Researcher: What makes this site hard to bind? The target is the bacterial ribosomal protein uL29, and the binder is a nanobody.

Modeller: The site is a helical surface where a greasy stripe runs between charged residues, many of them basic. A binder has to bury oily side chains against the stripe and still give the lysines, arginines and scattered acids suitable partners. Every structure and every binding effect discussed here is a computed estimate, and none has been tested at the bench.

Researcher: Which sequences do we start from? I take it numbering simply runs along each chain, not by an antibody scheme.

Modeller: It does.

Target, uL29: MKADAFRELSDSELSRKKEELKDEIFNLRIQIATHQTTNVARVRKLKKDLARVLTILRERELGIRRR

Starting nanobody: QVQLVESGGGLVQAGASLRLSCAASGSILDIDFFYMGWYRQAPGKQRELVAAISSGSGSTNYADSVKGRFTISRDRAKNMVYLQMNSLKPEDTAVYYCNFDLFADSPDGSSWGQGTQVTVSS

Here is the predicted structure of the unmutated complex.
Amino acid sequence: MKADAFRELSDSELSRKKEELKDEIFNLRIQIATHQTTNVARVRKLKKDLARVLTILRERELGIRRR
Amino acid sequence: QVQLVESGGGLVQAGASLRLSCAASGSILDIDFFYMGWYRQAPGKQRELVAAISSGSGSTNYADSVKGRFTISRDRAKNMVYLQMNSLKPEDTAVYYCNFDLFADSPDGSSWGQGTQVTVSS
């Protein structure tokens, strides 16, 4: 998902996306730790997506959004 | 730069309990990591996942050999992760390591703690 698409989401949608991404990353790390996959590139991609979501949520929390 | 320090290991008799701690130093917040896990390695064996906890929902995962006996938990305020080990067995003897999956680039092996020895005598 492109970074601009995340900015179109509501605060509640971003919070839900945040938790979904954290759980998806967790599941992949378990699969790596139990030798079910070696897909570290997907983990890296999901971390970038989560970083974008967190940045937007922090901006909105600090009141950086335009009215 | 993240440093992980395990503590709480020791020599105990079968049936005893131990609580392992993993301290993360530096400016680490819950949002800076996605995965915290405990692993163990017995002599001549591969390192195996023992318990893990998600930074998001707090979902946990346990190896079958420790379910019902071990509990992973965290203290977000102190950046601490704990492994409560009850009803210890000689088969639990190993070096125990903690591991954090941090927000930055995947660590190239520097995400492991130093390890703490747990020895369970019969």

In the starting model, the binder's Phe34, Tyr35 and Phe103 cover much of the target's greasy stripe, while its Asp101 pairs with the target's Arg29 and Lys47.

Researcher: True or false: compared with the starting design, Tyr35Phe in CDR1 together with Phe103Leu in CDR3 changes predicted binding very little.

Modeller: False; predicted binding improves, and both substitutions carry forward. Phe35 keeps Tyr35's contacts with the target's Phe26, Arg29 and Ile30. Leu103 gives up Leu50 and Leu54, keeps Ala51 and adds Lys47. Losing a polar hydroxyl at a greasy patch may help, but the pair was modelled together, so neither earns the credit alone.

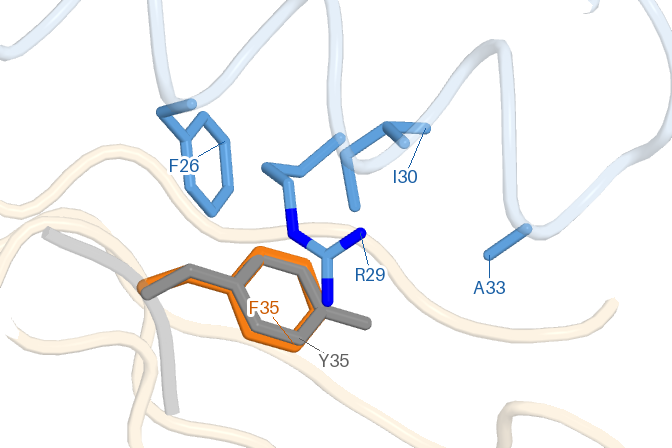
Tyr35Phe beside the target's Phe26, Arg29, Ile30 and Ala33, with the old side chain gray, the new one orange and the target's residues blue. Each close-up shows one of several predicted models, with close polar atoms joined by dashes; a bond that most other predictions lack is treated as absent in the text.

Researcher: Asp108 in CDR3 forms a salt bridge with the target's Arg44. What does Asp108Met do to the strength of the complex?

Modeller: Nothing notable is predicted, so the running best stands. Met108 loses the salt bridge but packs on the target's Ile32 and Val40. Probably an oily contact roughly pays for the lost charge pair.

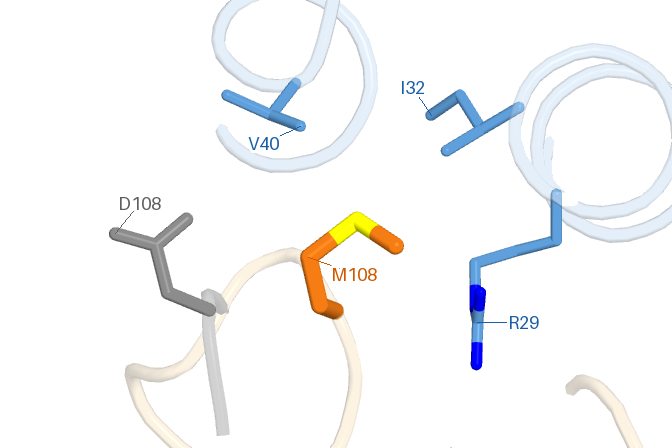
Asp108Met near the target's Arg29, Ile32 and Val40, with the old binder laid onto the new pose.

Researcher: Ser54 in CDR2 hydrogen-bonds to the target's Asp23 and rests on Phe26. Can Ser54Val be regarded as beneficial for engagement of the target?

Modeller: No, it is expected to be strongly detrimental, and it is dropped. With Val54 the model no longer settles on a trustworthy placement, so there are no new contacts to read. Valine is bulkier and its side chain cannot hydrogen-bond, which probably suits this spot poorly.

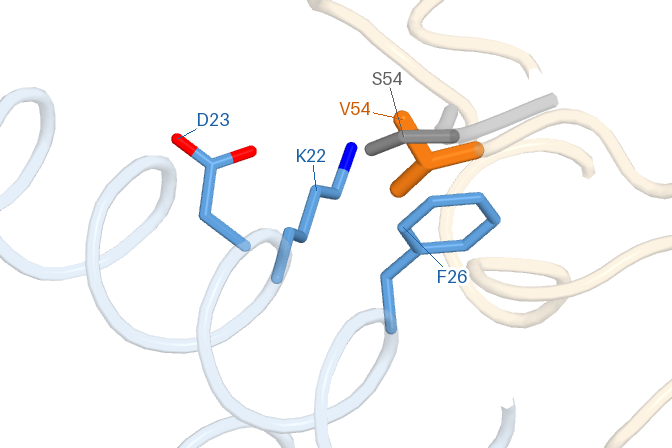
Ser54Val near the target's Lys22, Asp23 and Phe26.

Researcher: Gly56, also in CDR2, only grazes the target's Glu19, Lys22 and Asp23. Verdict on Gly56Tyr?

Modeller: Neutral, by prediction, and not adopted. Tyr56 packs on Lys22 and Asp23, but the binder's Ser54 and Ser57 lose their hydrogen bonds to Asp23. The new contact seems only to offset the lost ones.

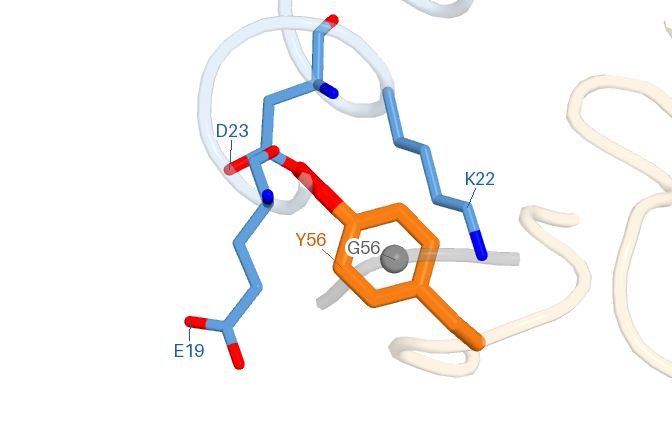
Gly56Tyr near the target's Glu19, Lys22 and Asp23.

Researcher: Next, a design with four substitutions: Ser57Pro and Ser59Arg in CDR2, Asp101Glu and Leu103Phe in CDR3. What's the predicted binding outcome?

Modeller: An improvement, and all four carry forward. Ser59 hardly met the target; Arg59 forms salt bridges with the target's Glu19 and Asp23 and packs on Lys22 and Phe26, though it sits close to Lys22's like charge. Pro57 gives up the serine's hydrogen bonds to Asp23. Glu101 keeps Arg29 but loses Lys47, and Phe103 now only grazes Lys47. The binder also shifts on the target. A positive side chain facing two acids is a plausible source of the gain, but the four changes cannot be separated here.

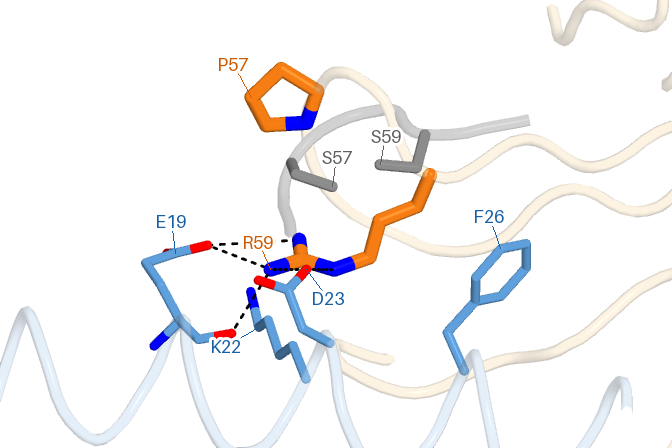
Ser59Arg and Ser57Pro near the target's Glu19, Lys22, Asp23 and Phe26.

Researcher: In the new running best, Ser54 still packs on the target's Phe26 but no longer bonds to Asp23. So if I introduce Ser54Gly, does predicted binding go down?

Modeller: No, it goes up, and glycine is kept. Gly54 barely meets Phe26, so the gain comes despite less contact. The likeliest reading is that a side chain is a tight fit here.

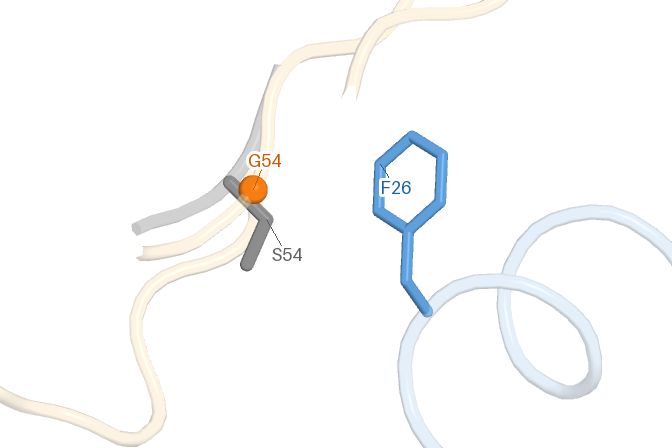
Ser54Gly near the target's Phe26.

Researcher: True or false: compared with the running best, Ala52Phe in CDR2 with Pro107Glu in CDR3 changes predicted binding very little. Ala52 packs on the target's Phe26; Pro107 has no steady contact.

Modeller: False; predicted binding deteriorates badly, and the pair is rejected. The model finds no reliable placement for either new side chain. Phenylalanine is far larger than alanine and may be too big beside Phe26, though Pro107Glu could share the blame.

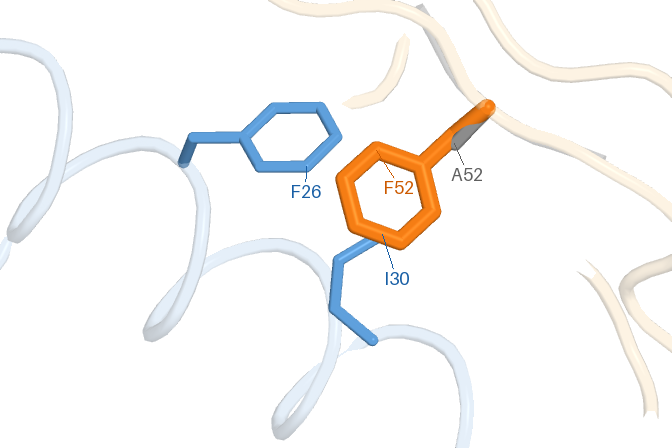
Ala52Phe near the target's Phe26 and Ile30, with the variant laid onto the earlier design's pose.

Researcher: Ile31 in CDR1 has no steady contact with the target. What does Ile31Ser do to the strength of the complex?

Modeller: It strengthens it, according to the model, and Ser31 joins the running best. Ser31 makes no steady contact either, so the contacts don't explain the gain.

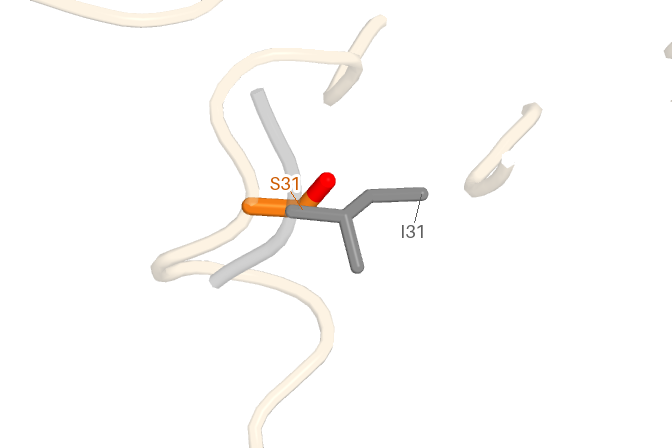
Ile31Ser, with no target residue close enough to be drawn.

Researcher: Can Phe35Leu in CDR1 plus Ser55Trp in CDR2 be regarded as beneficial for engagement of the target? Ser55 currently hydrogen-bonds to the target's Lys22 and packs on it.

Modeller: No, the pair is predicted to be severely detrimental, so both residues stay as they were. Leu35 keeps Phe26 and Arg29 but loses Ile30. Trp55 still packs on Lys22 without the hydrogen bond, and the binder's Asp32 loses its salt bridge to that lysine. Losing polar partners for Lys22 may matter, but the two substitutions can't be told apart.

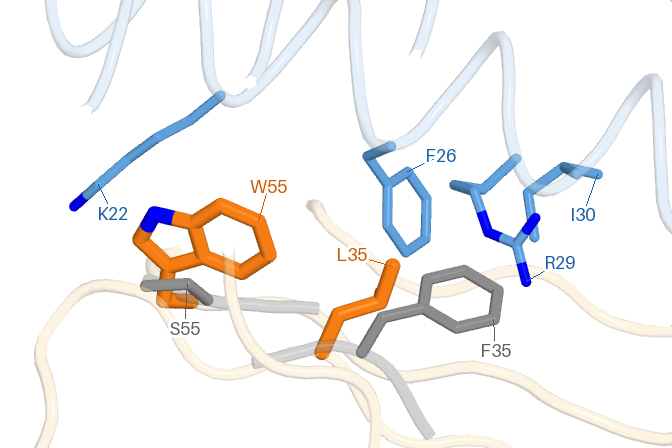
Phe35Leu and Ser55Trp near the target's Lys22, Phe26, Arg29 and Ile30.

Researcher: Verdict on Asp32Phe and Phe33Ile in CDR1 with Ala104Pro and Ser110Glu in CDR3?

Modeller: Detrimental, and by a wide predicted margin; none is kept. Asp32 paired with the target's Lys22, and Phe32 keeps only the packing on Leu54. Phe33 covered Lys47, Leu50, Ala51 and Leu54, and Ile33 holds none of them steadily. Pro104 still just grazes Lys47, and Glu110, like Ser110, has no steady contact. The binder shifts, and its Phe34 and Phe103 recover some contact with the stripe. The lost charge pair and aromatic cover probably contribute, in unknown shares.

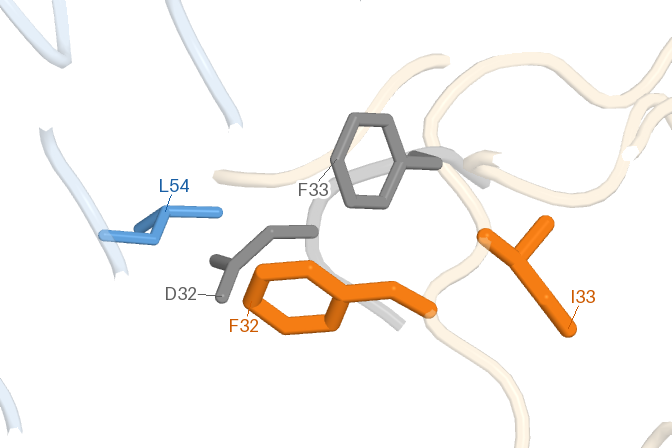
Phe33Ile and Asp32Phe near the target's Leu54, with the old binder laid onto the new pose.

Researcher: What's the predicted binding outcome of Gly54Ser, which puts the earlier CDR2 serine back?

Modeller: A large reduction, so glycine stays. Ser54 packs on the target's Phe26 again, while the binder's Ser55 loses its hydrogen bond to Lys22 and Phe33 loses Lys47. This single substitution fits the idea that position 54 has little room for a side chain.

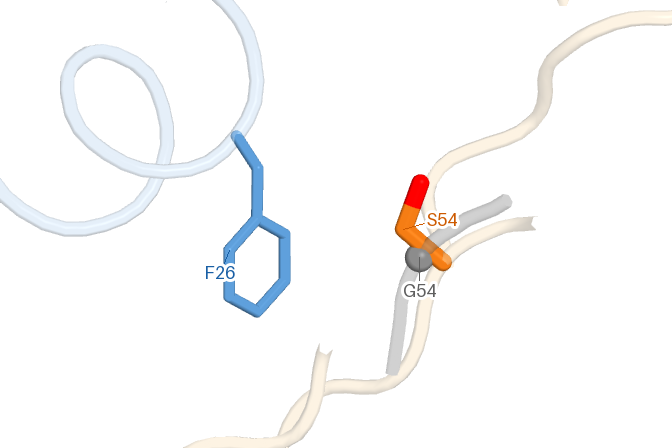
Gly54Ser near the target's Phe26.

Researcher: Its neighbor Ile53 just brushes the target's Phe26. So if I introduce Ile53Phe, does predicted binding go down?

Modeller: Yes, it drops, and isoleucine is retained. Phe53 brushes Phe26 just as lightly, so the contacts don't account for the loss. The larger ring may simply fit less well.

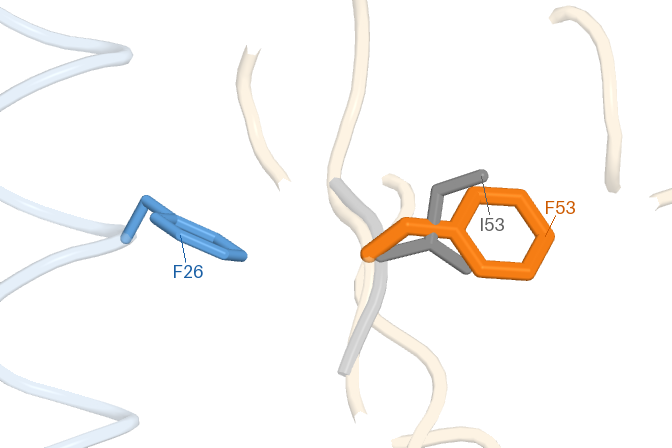
Ile53Phe near the target's Phe26.

Researcher: True or false: compared with the running best, Gly54Ser, Pro57Ser, Glu101Asp and Phe103Leu together change predicted binding very little.

Modeller: False; predicted binding deteriorates sharply, and the running best is unchanged. Ser54 and Ser57 each regain a hydrogen bond to the target's Asp23, Asp101 keeps its salt bridges to Arg29 and Lys47, and Leu103 packs on Lys47, Leu50 and Ala51. But the binder shifts, and Asp32 loses Lys22 and Leu54. Gly54Ser alone is already predicted to be very costly, so it may account for much of this; the other three remain unresolved.

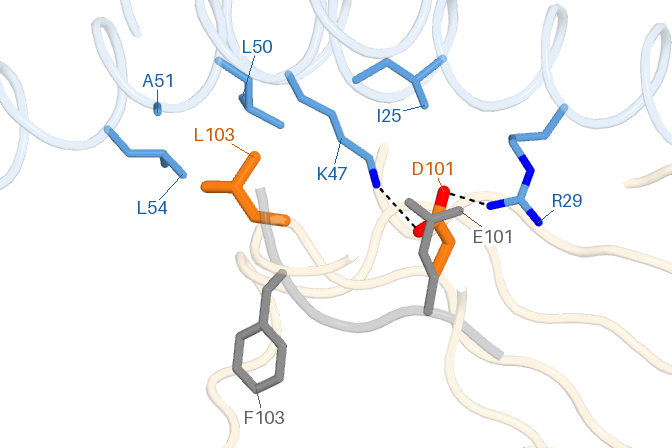
Glu101Asp and Phe103Leu near the target's Ile25, Arg29, Lys47, Leu50, Ala51 and Leu54.

Researcher: What do Gly54Leu, Arg59Trp and Asn61Lys in CDR2, with Ser106Thr in CDR3, do to the strength of the complex?

Modeller: They weaken it greatly in the model, and all are discarded. No dependable placement emerges, so the new contacts can't be read. What is put at risk is clear: Arg59's salt bridges to the target's Glu19 and Asp23, and Asn61's packing on Phe26 and Ile30. Tryptophan has no charge to offer those acids, and Leu54 adds bulk where glycine does well, but the effects are mixed.

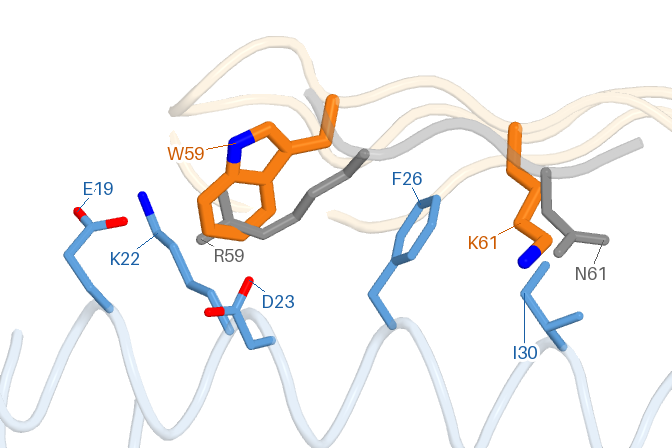
Arg59Trp and Asn61Lys near the target's Glu19, Lys22, Asp23, Phe26 and Ile30.

Researcher: Can Ala104Gly and Asp108Asn, both in CDR3, be regarded as beneficial for engagement of the target?

Modeller: No, they are predicted to be inconsequential, and the running best stands. Ala104 only grazed the target's Lys47, and Gly104 loses even that. Position 108 has no steady contact before or after. With so little at stake, a flat result is unsurprising.

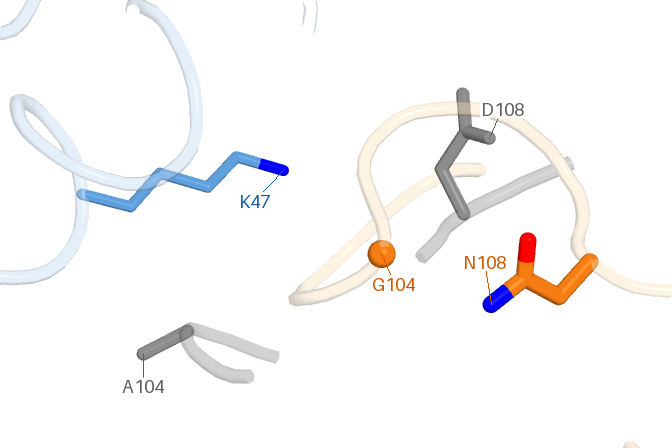
Ala104Gly and Asp108Asn near the target's Lys47, with the old binder laid onto the new pose.

Researcher: Verdict on Asp32Glu and Phe35Gly in CDR1, Arg59Lys in CDR2 and Asp108Ser in CDR3?

Modeller: Detrimental, with a large predicted loss, so none is adopted. Glu32 keeps the salt bridge to the target's Lys22. Gly35 loses Phe26, Arg29 and Ile30 altogether. Lys59 still pairs with Asp23 but no longer with Glu19, and position 108 remains without steady contact. The missing aromatic ring is a likely contributor, though the combination doesn't prove it.

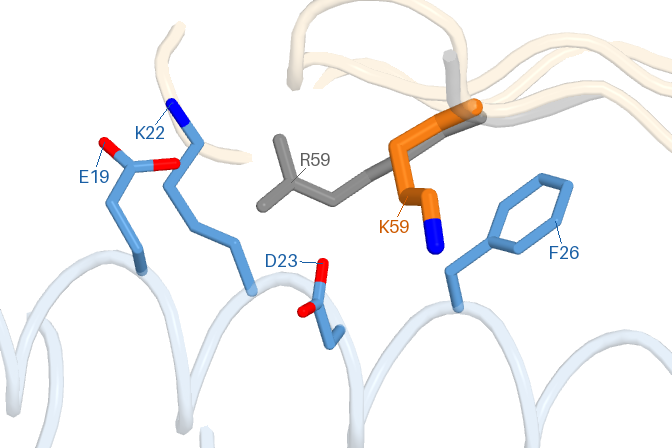
Arg59Lys near the target's Glu19, Lys22, Asp23 and Phe26.

Researcher: And Glu101Asp by itself in CDR3: what's the predicted binding outcome?

Modeller: No meaningful shift, so glutamate stays. Asp101 keeps the salt bridge to the target's Arg29 but loses the one to Lys47. Either acid seems to serve, presumably because both carry the negative charge Arg29 needs.

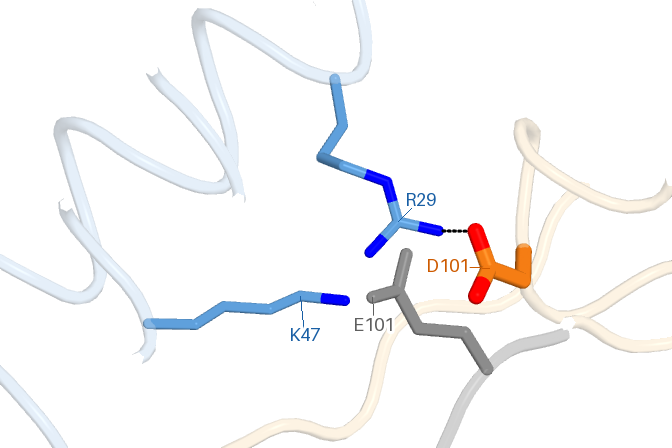
Glu101Asp near the target's Arg29 and Lys47.

Researcher: Which design comes out on top?

Modeller: The one completed by Ile31Ser. It differs from the start by Ile31Ser, Tyr35Phe, Ser54Gly, Ser57Pro, Ser59Arg and Asp101Glu, and is predicted to bind far better.

Best design: QVQLVESGGGLVQAGASLRLSCAASGSILDSDFFFMGWYRQAPGKQRELVAAIGSGPGRTNYADSVKGRFTISRDRAKNMVYLQMNSLKPEDTAVYYCNFELFADSPDGSSWGQGTQVTVSS

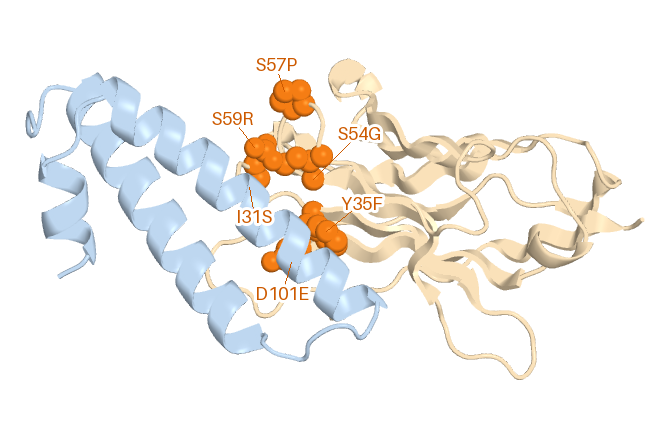
The whole final complex, with the target pale blue, the binder pale orange and the side chains that differ from the start shown as orange spheres.

Researcher: So what does this target want from a binder?

Modeller: The predictions favor aromatic rings in CDR1: Phe33 over the target's Lys47, Leu50, Ala51 and Leu54, and Phe35 over Phe26, Arg29 and Ile30. Their replacements did poorly, though always in combinations. They also favor matched charges: Asp32 for Lys22, an acid of either length at 101 for Arg29, and Arg59 for Glu19 and Asp23. The case for Arg59 rests on its contacts and on grouped substitutions.

The clearest lesson is at position 54, where glycine is favored and serine or valine alone is costly. Bulk also looks unwise nearby: Ile53Phe is unfavorable by itself, and Ala52Phe fares badly alongside another change. Ser55 is worth keeping for its hydrogen bond to Lys22, though only a paired substitution tested it.

Positions 56 and 108 look tolerant, so they offer little leverage. Ser31 is favored for reasons the contacts don't show, and the best residue at 103 remains open.